# Substitutions in an antibody Fv against an acyl carrier protein

The target is an acyl carrier protein from Actinomycetes: MTPQKARELAALSLEMVAPNIDTARVGWDADLREDLGLDSLDFLSFVEGLSDESGLRIEEDDYPELFTLNGCVAYLTRQA

The starting Fv, numbered sequentially along each chain, is: VH: QVQLQQWGAGLLKPSETLSLTCGVYGESLRRYIWSWVRQPPGKRLEWIGEIFGSGSTNYHPSLKSRVTISLDMSKNQFSLNLTSVTAADTAVYFCARQGFSIDDSLDPWGQGTLVTVSS VL: DIQMTQSPSFVSASVGDRVTITCRASQGIGNSLAWYQQKPGKAPKLVIYAASRLQSGVPSRFSGSGSGTEFTLTISSLQPEDFATYYCQHDYDLSSFGQGTKLEIK

Modelled complex:
């Protein structure tokens, strides 16, 4: 997908699990778990949202890149 | 099941503003990409533009100066405005939904609205 | 700007015939290609997405193939309800459509 679509999907997926986070104001290199405070279930729900909306099968080996929104964008964009 | 229903004025004079609305039923506008496509009589489908649930837009370069696509999240509707219309803007206008996956194309579509610009 | 060229522009065929329609992109688009069926006075209906994947509810006589710049839609045995205009569309960048292929009864 294009970088623009990847950014929109990453922001949407975070909003769905953490609606109090403003993606226009958050650092996109911030760690979703350690810096933004997502617990294990929130993170898995976030990845499920990415997987469902993108149609990609996301494996646990992919998770380390998905701890930041910019990592998610790079991952989603590479699948073009 | 998601359904799109569209409405707006179908007869315009040159220089008027085309204004169409698409109501989305069964899904939130936030989750998808929402598009407008037109088809001049007997001609190919022409993509006009799209709006993301965030409010970000992309427009066809040839229409960008005249087109605005907007969301109304409270009504779960999105709209098309096309300013300074001419006879060349006579077409059937369709709204459509698009997913984020390259596997999800335009589906479903609205029923279409014929807009005629008088000479 | 990615140009989409369909061939042929129209096909005259009989019920039971096999028909192949080609779409060519001016540059590589991976598999970011869809096929739509449109009947007069109706909205287009999605038939094939991601170049080769059959949309839910579409008969299995429809199939798509190709990647990169060259794509085909095949109808293995035409039925009366298949006479329509067919469009390809890319969504690799800003979306655009082919000029269409009209499939008529011979």
């Amino acid at each position: 997908m294009t970088p623009q679509k990847a950014r929109e999907l990453a922001a949407l997926s975070l909003e769905m699990v953490a609606p109090n986070i403003d993606t226009a104001r958050v650092g996109w290199d911030a760690d979703l778990r350690e810096d933004l405070g997502l617990d294990s279930l929130d993170f898995l729900s976030f990845v499920e949202g990415l997987s469902d909306e993108s149609g990609l099968r996301i494996e646990e080996d992919d998770y380390p890149e998905l701890f930041t929104l910019n990592g998610c964008v790079a991952y989603l964009t590479r699948q073009a | 099941q998601v359904q799109l229903q569209q409405w707006g004025a179908g007869l315009l004079k040159p220089s008027e503003t085309l204004s169409l609305t698409c109501g989305v039923y069964g899904e939130s506008l936030r989750r998808y990409i929402w598009s407008w496509v037109r088809q001049p009589p007997g001609k190919r489908l022409e993509w006009i533009g799209e709006i993301f649930g965030s409010g970000s837009t992309n427009y066809h370069p040839s229409l960008k100066s005249r087109v605005t696509i907007s969301l109304d999240m409270s009504k779960n509707q999105f709209s098309l405005n096309l300013t300074s219309v001419t006879a060349a803007d006579t077409a059937v206008y369709f709204c459509a939904r698009q997913g984020f996956s390259i596997d999800d194309s335009l589906d479903p579509w609205g029923q279409g609205t014929l807009v005629t610009v008088s000479s | 700007d990615i140009q989409m060229t369909q061939s042929p522009s129209f096909v005259s065929a009989s019920v039971g015939d096999r028909v192949t329609i080609t779409c060519r992109a001016s540059q590589g688009i991976g598999n970011s290609l869809a096929w739509y069926q449109q009947k007069p006075g109706k909205a287009p209906k999605l038939v094939i997405y991601a170049a080769s994947r059959l949309q839910s509810g579409v008969p299995s006589r429809f199939s798509g193939s190709g990647s990169g710049t060259e794509f085909t839609l095949t109808i293995s045995s035409l039925q009366p309800e298949d006479f329509a205009t067919y469009y390809c569309q890319h969504d690799y960048d800003l979306s655009s459509f082919g000029q269409g292929t009209k499939l008529e009864i011979k």

All structures and effects on binding are computed from a model of the interface, and none is measured.

Round 1. Variant VH R30Q+F52E, modelled against the target, shows a large loss in predicted affinity. In the starting design, VH R30 in CDR-H1 lies against target L12 and forms a salt bridge with target E15, while VH F52 in CDR-H2 covers Q4, K5 and E8 on a target helix. The variant has no reliable pose. Glutamine gives up the positive charge, and glutamate puts an acid beside target E8, so either could be responsible.

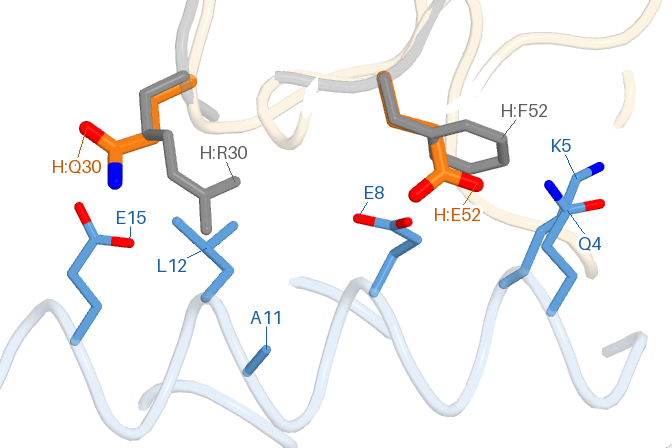
VH R30Q+F52E is laid onto the earlier pose near target Q4, K5, E8, L12 and E15, with old side chains gray, new ones orange and target residues blue. Throughout, dashed lines are the polar contacts of just the one model drawn; the description keeps to bonds found in a majority of the models.

Round 2. The VH T57I+Q98E variant is predicted to engage the target more strongly than the best design so far. In CDR-H3, VH Q98 only grazes target K5, whereas E98 forms a salt bridge with it, the likeliest source of the gain. VH I57 loses threonine's faint contact with target Q4. Nearby, VH F100 gains packing against target E53, and VH S101 loses a hydrogen bond to the backbone of target S54. Both substitutions are carried forward.

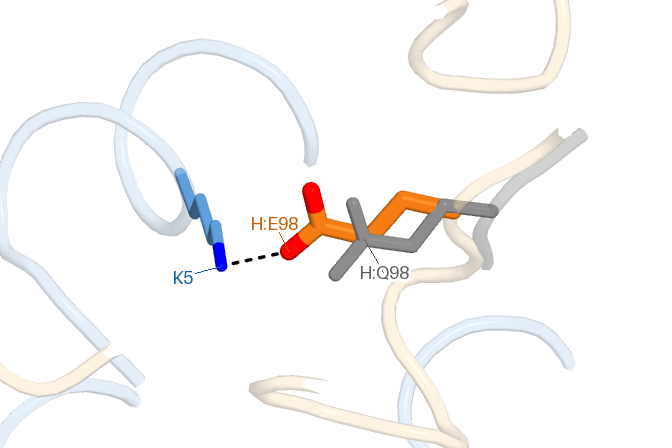
VH Q98E is shown with target K5.

Round 3. With VH F52R+F100Y, predicted affinity worsens sharply. Before the change, the VH F52 ring rests on target Q4, K5 and E8, and the VH F100 ring in CDR-H3 on target K5, E8, L9 and E53. Afterward, the model cannot place the complex with confidence. A flexible, charged arginine beside target K5 seems a greater disturbance than one added hydroxyl, but this pair cannot separate them.

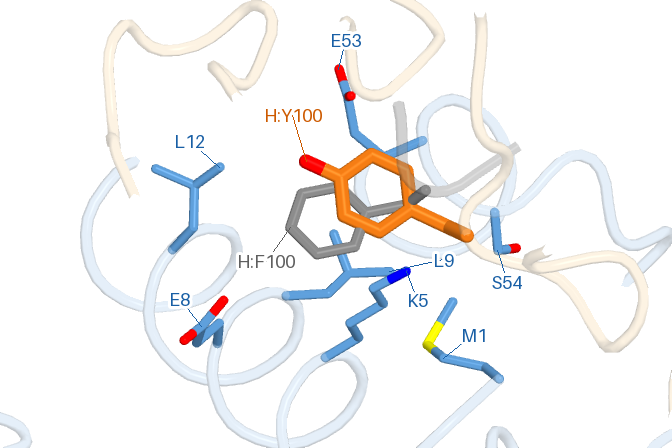
VH F100Y is shown with target K5, E8, L9 and E53.

Round 4. If VH F100L+D103L is tested, it is expected to come out far behind the best design so far. VH L100 merely brushes target L12, giving up the ring's packing, and VH R30 loses its own packing on L12. VH position 103 makes no lasting contact as either residue. Leucine is hydrophobic, but it probably lacks the reach and flat face that this site suits.

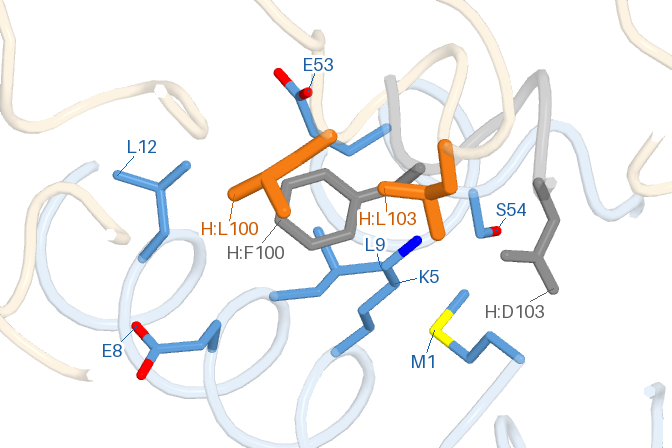
VH F100L+D103L is shown with target K5, E8, L9, L12 and E53.

Round 5. The model says VH S56R+S101G greatly weakens the interface. In CDR-H2, VH R56 replaces serine's hydrogen bond to target E8 with a salt bridge and packs against target Q4. However, VH S101 has a main-chain hydrogen bond with target E53 and rests on target S54, while G101 only skims target M1 and S54. Glycine may loosen CDR-H3, or arginine may crowd its site. A new salt bridge does not guarantee a better design.

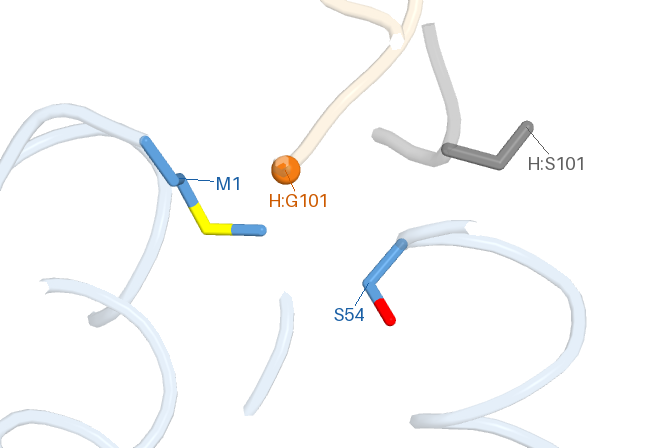
VH S101G is shown near target M1 and S54, with the old binder laid onto the new pose.

Round 6. Variant VH F52L+S54A shows a loss in computed affinity. VH L52 still covers target Q4, K5 and E8, and VH A54 bonds to E8 through its backbone, having no hydroxyl. VH S56 loses its hydrogen bond to target E8, while VH G53 gains one through its backbone. New salt bridges join VH R30 to target E8 and VH E50 to target K5. These gains leave the loss unexplained, though the original ring and serine may simply fit better.

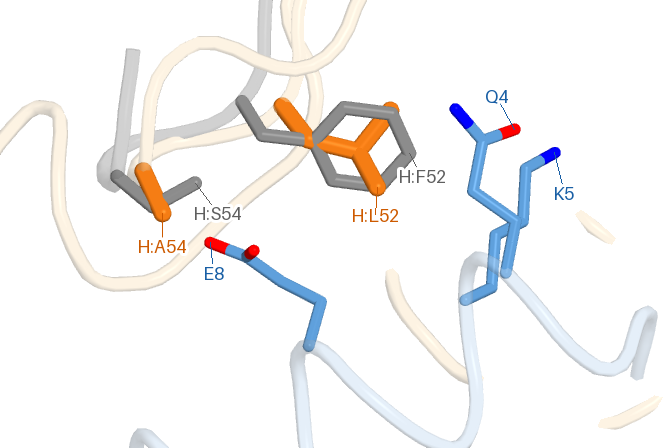
VH F52L+S54A is shown with target Q4, K5 and E8.

Round 7. The VH N58D+D104Q variant is expected to bind less strongly than the best design so far. VH N58 in CDR-H2 hydrogen-bonds to target Q4, but D58 hardly reaches it, perhaps because aspartate lacks the amide's hydrogen bond donor. VH D104 in CDR-H3 lightly touches target K5, and Q104 makes similarly faint contacts with target M1, T2 and K5. Removing an acid near that lysine may also contribute.

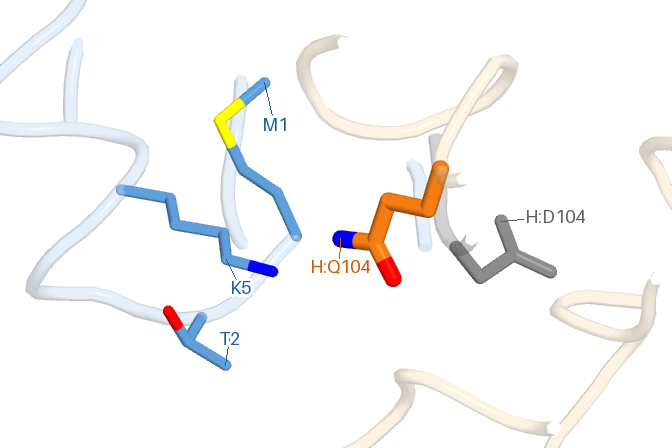
VH D104Q is shown near target M1, T2 and K5, with the old binder laid onto the new pose.

Round 8. With VH F52I + VL Y92F, modelled affinity falls steeply. No dependable pose emerges. VL Y92 in CDR-L3 has only a glancing contact with target T2, so suspicion falls mainly on VH position 52. Isoleucine branches close to the backbone and may be unable to lie across target Q4, K5 and E8 as phenylalanine does.

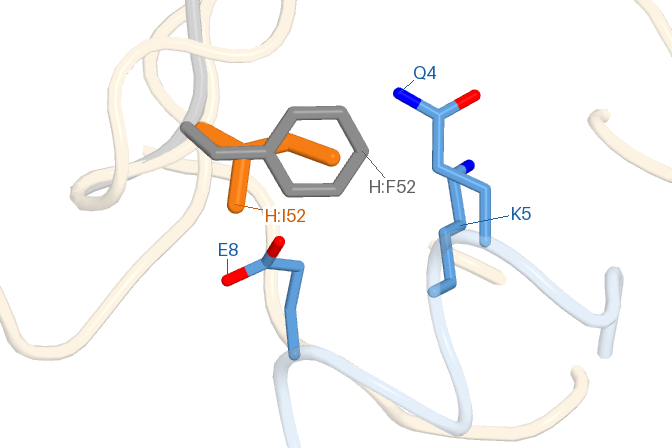
VH F52I is shown with target Q4, K5 and E8.

Round 9. In a test, VH I33E+F100I should fall far behind the best design so far, by the model's prediction. VH I33 in CDR-H1 and VH F100 both pack against target K5, and replacing them leaves the binding pose uncertain. Glutamate might seem a natural partner for lysine, but lysine also has a long hydrocarbon stem, which these nonpolar residues may be covering. Losing the ring at VH 100 could also account for the result.

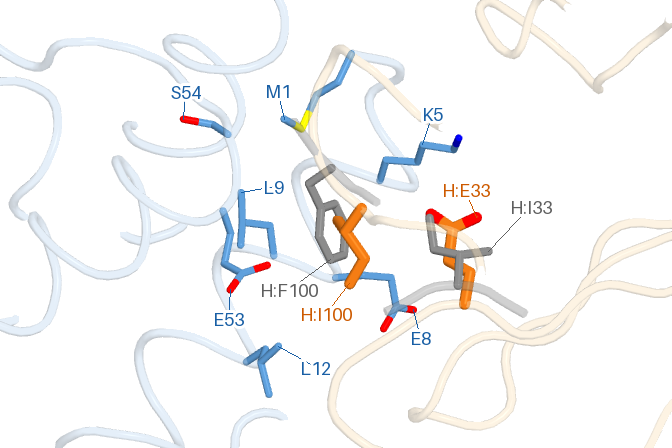
VH I33E+F100I is shown with target K5, E8, L9 and E53.

Round 10. The model says VH F100Y + VL G30R strengthens the interface. VH Y100 keeps the aromatic packing on target K5, E8 and L9, though no longer on E53. In CDR-L1, VL G30 has no stable contact, and R30 just reaches target A80 in a loop. These small changes do not clearly explain the gain or assign it to either substitution. Tyrosine's success here does point toward F52R as the problem in round 3. Both substitutions join the best design so far.

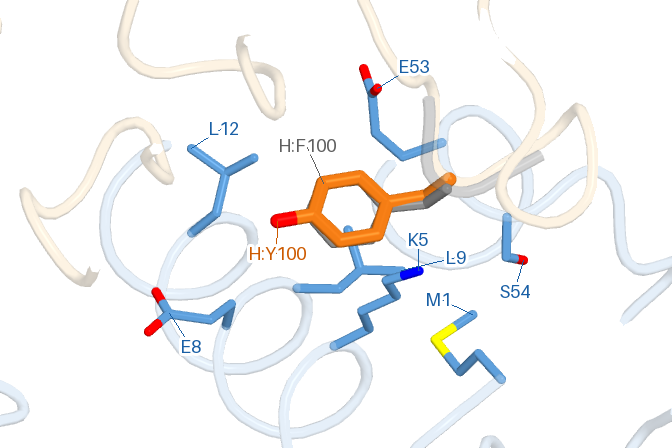
VH F100Y is shown with target K5, E8, L9 and E53.

Round 11. Variant VH N58Y+Y100F suffers a large loss in predicted affinity. The model finds no convincing pose. Phenylalanine at VH 100 supports binding poses in the earlier designs, which makes N58Y the stronger suspect. A bulky ring may not fit where the compact VH N58 hydrogen-bonds to target Q4.

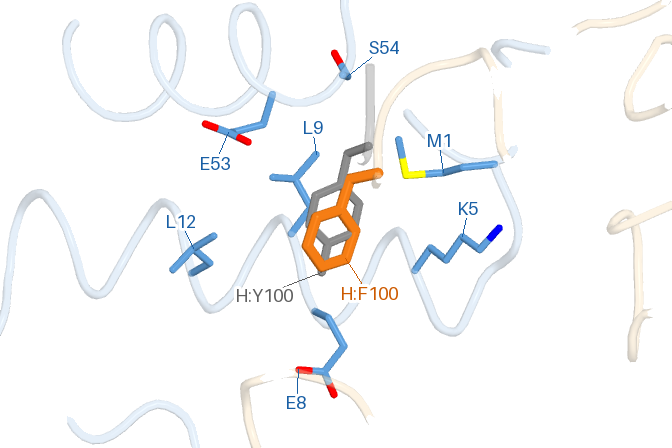
VH Y100F is shown with target K5, E8, L9 and E53.

Round 12. The VH R31L+Y32F variant is computed to hold the target less strongly than the best design so far. VH R31 in CDR-H1 forms a salt bridge with target E53, while L31 only brushes target L12 and E53. VH position 32 grazes E53 with either ring. The missing charge pair is the simplest explanation, since leucine offers a carboxylate no polar partner.

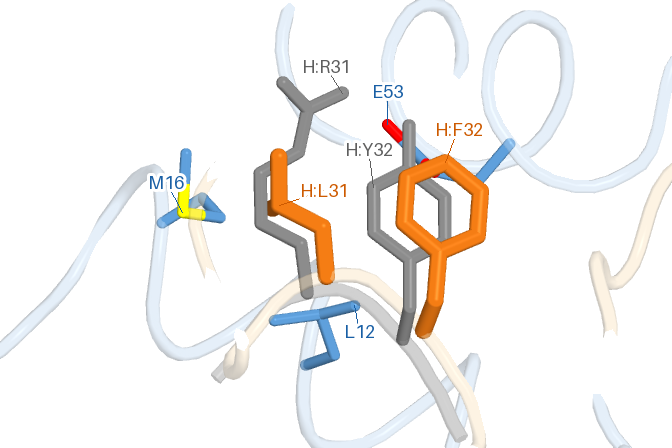
VH R31L+Y32F is shown with target L12, M16 and E53.

Round 13. With VH S105A + VL R53N, predicted affinity is roughly maintained. Neither VH position 105 in CDR-H3 nor VL position 53 in CDR-L2 makes a persistent target contact, before or after. That fits the neutral result, and the substitutions are not kept.

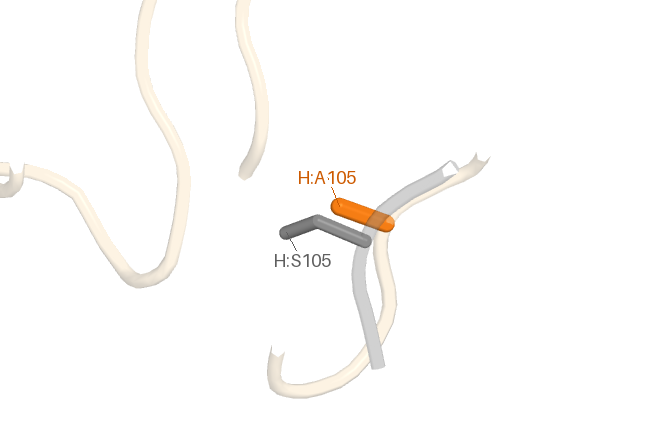
VH S105A is shown with no target residue close enough to draw.

Round 14. If VH Y100L + VL R30Y is tested, it is predicted to trail the best design so far by a wide margin. VH L100 still packs against target L9 but lets go of K5 and E8. VL Y30 settles against target A80 more fully than arginine does. That added packing in a loop apparently cannot make up for losing the ring on the helix.

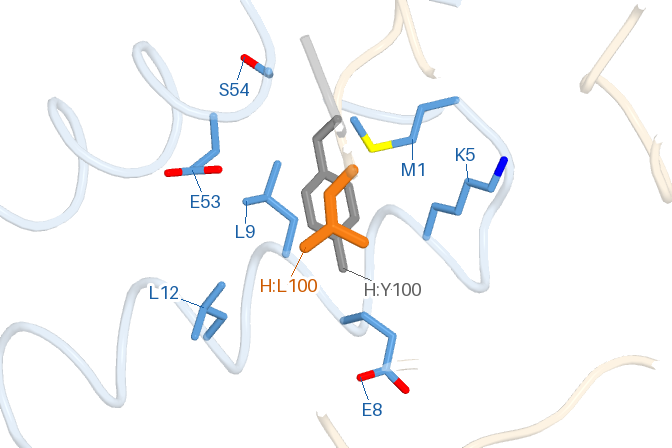
VH Y100L is shown with target K5, E8, L9 and L12.

Round 15. The model says VH S56D+D104N severely weakens the interface. In the best design so far, VH S56 hydrogen-bonds to target E8, and VH D104 now forms a salt bridge with target K5. The variant cannot be placed reliably. Aspartate at VH 56 would face a like charge, and asparagine at VH 104 gives up a favorable charge pair, so both are plausible causes.

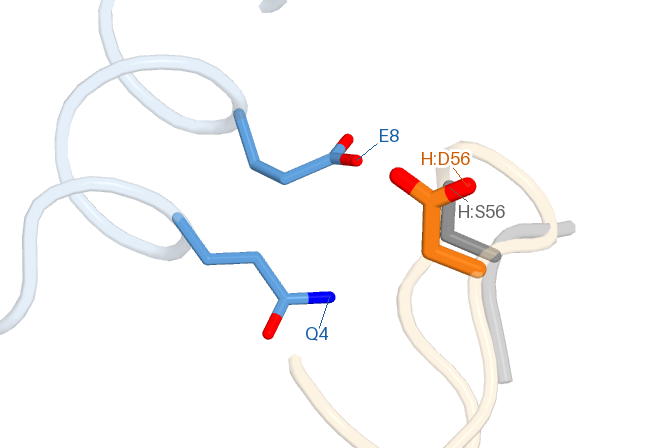
VH S56D is laid onto the earlier pose beside target Q4 and E8.

Round 16. Variant VH Y100L+D103L shows a large drop in computed affinity. VH L100 packs against target E8, L9 and L12 but leaves K5. VH L103 reaches target G55, where aspartate has no regular contact, and VH S101 gains a hydrogen bond to the backbone of target E53. The design loses despite these additions, which suggests that aromatic packing over target K5 matters more.

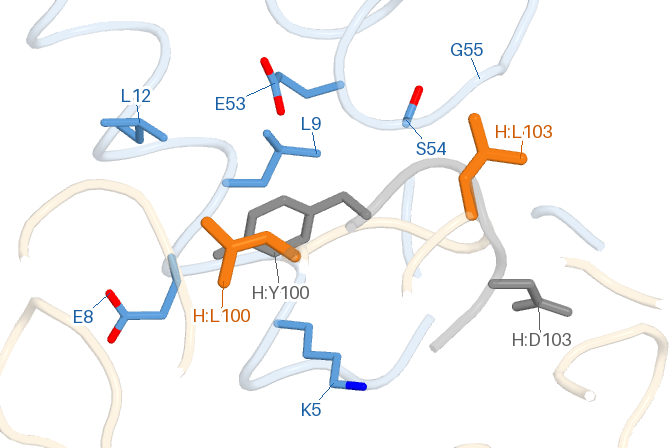
VH Y100L+D103L is shown with target K5, E8, L9, L12 and G55.

Round 17. The VH Y100L + VL R30S variant is predicted to engage the target far less strongly than the best design so far. VH L100 only skims target M1, K5, E8 and L12, and VH S101 loses its main-chain hydrogen bond with target E53. VL S30 grazes target A80 much as arginine does. Leucine at VH 100 fares poorly with each partner substitution, making it the likely common cause.

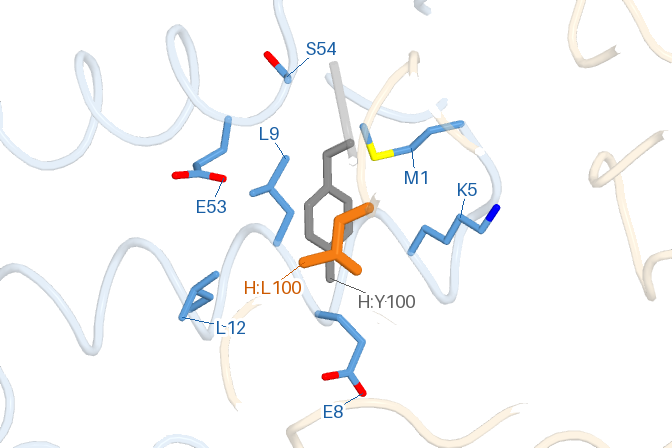
VH Y100L is shown with target M1, K5, E8 and L12.

Round 18. With VH I33E+S56Y, expected affinity worsens greatly. No trustworthy pose is found. As in round 9, glutamate replaces the nonpolar VH I33 against target K5, while tyrosine may be too large to reproduce the VH S56 hydrogen bond to target E8. Neither effect is isolated.

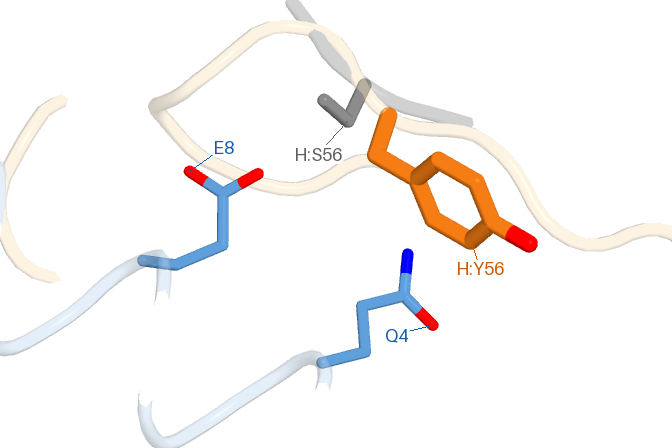
VH S56Y is laid onto the earlier pose beside target Q4 and E8.

The best design overall comes from round 10 and carries VH T57I+Q98E+F100Y + VL G30R. It is predicted to bind far better than the starting Fv, with moderate confidence in the modelled interface.

Its sequence is: VH: QVQLQQWGAGLLKPSETLSLTCGVYGESLRRYIWSWVRQPPGKRLEWIGEIFGSGSINYHPSLKSRVTISLDMSKNQFSLNLTSVTAADTAVYFCAREGYSIDDSLDPWGQGTLVTVSS VL: DIQMTQSPSFVSASVGDRVTITCRASQGIRNSLAWYQQKPGKAPKLVIYAASRLQSGVPSRFSGSGSGTEFTLTISSLQPEDFATYYCQHDYDLSSFGQGTKLEIK

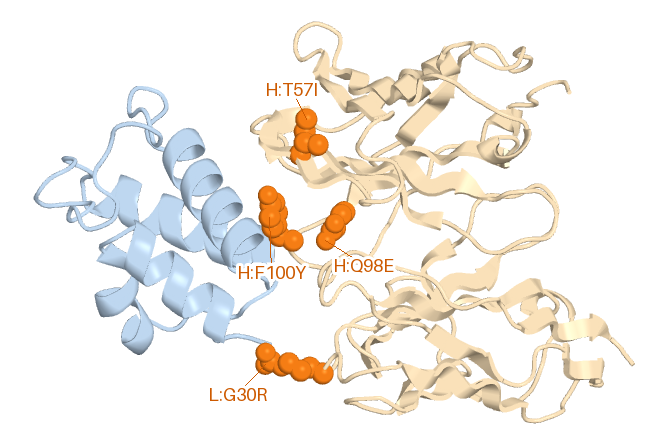
The final complex shows the target in pale blue, the binder in pale orange and the side chains that differ from the start as orange spheres.

The predictions favor a binder centered on the target helix bearing Q4, K5, E8 and L9. They favor aromatic rings against it: phenylalanine at VH 52, and tyrosine or phenylalanine at VH 100. Target K5 is best served by nonpolar packing from VH I33 together with salt bridges from VH E98, VH D104 and VL D91. Small hydrogen-bonding side chains suit CDR-H2, with VH S54 and S56 facing target E8 and VH N58 facing target Q4. Arginines at VH 30 and 31 pair with target E15 and E53, while VH S101 holds the backbone of target E53 and rests on target S54.

Because the substitutions come in pairs, individual preferences remain inferences. The predictions argue against aliphatic replacements for either ring, charge at VH 52, an acid at VH 33, bulky or charged residues at VH 56 and 58, glycine at VH 101, and removing the existing charge pairs. Extra contacts around the edge do not appear to repay the loss of aromatic packing at the center.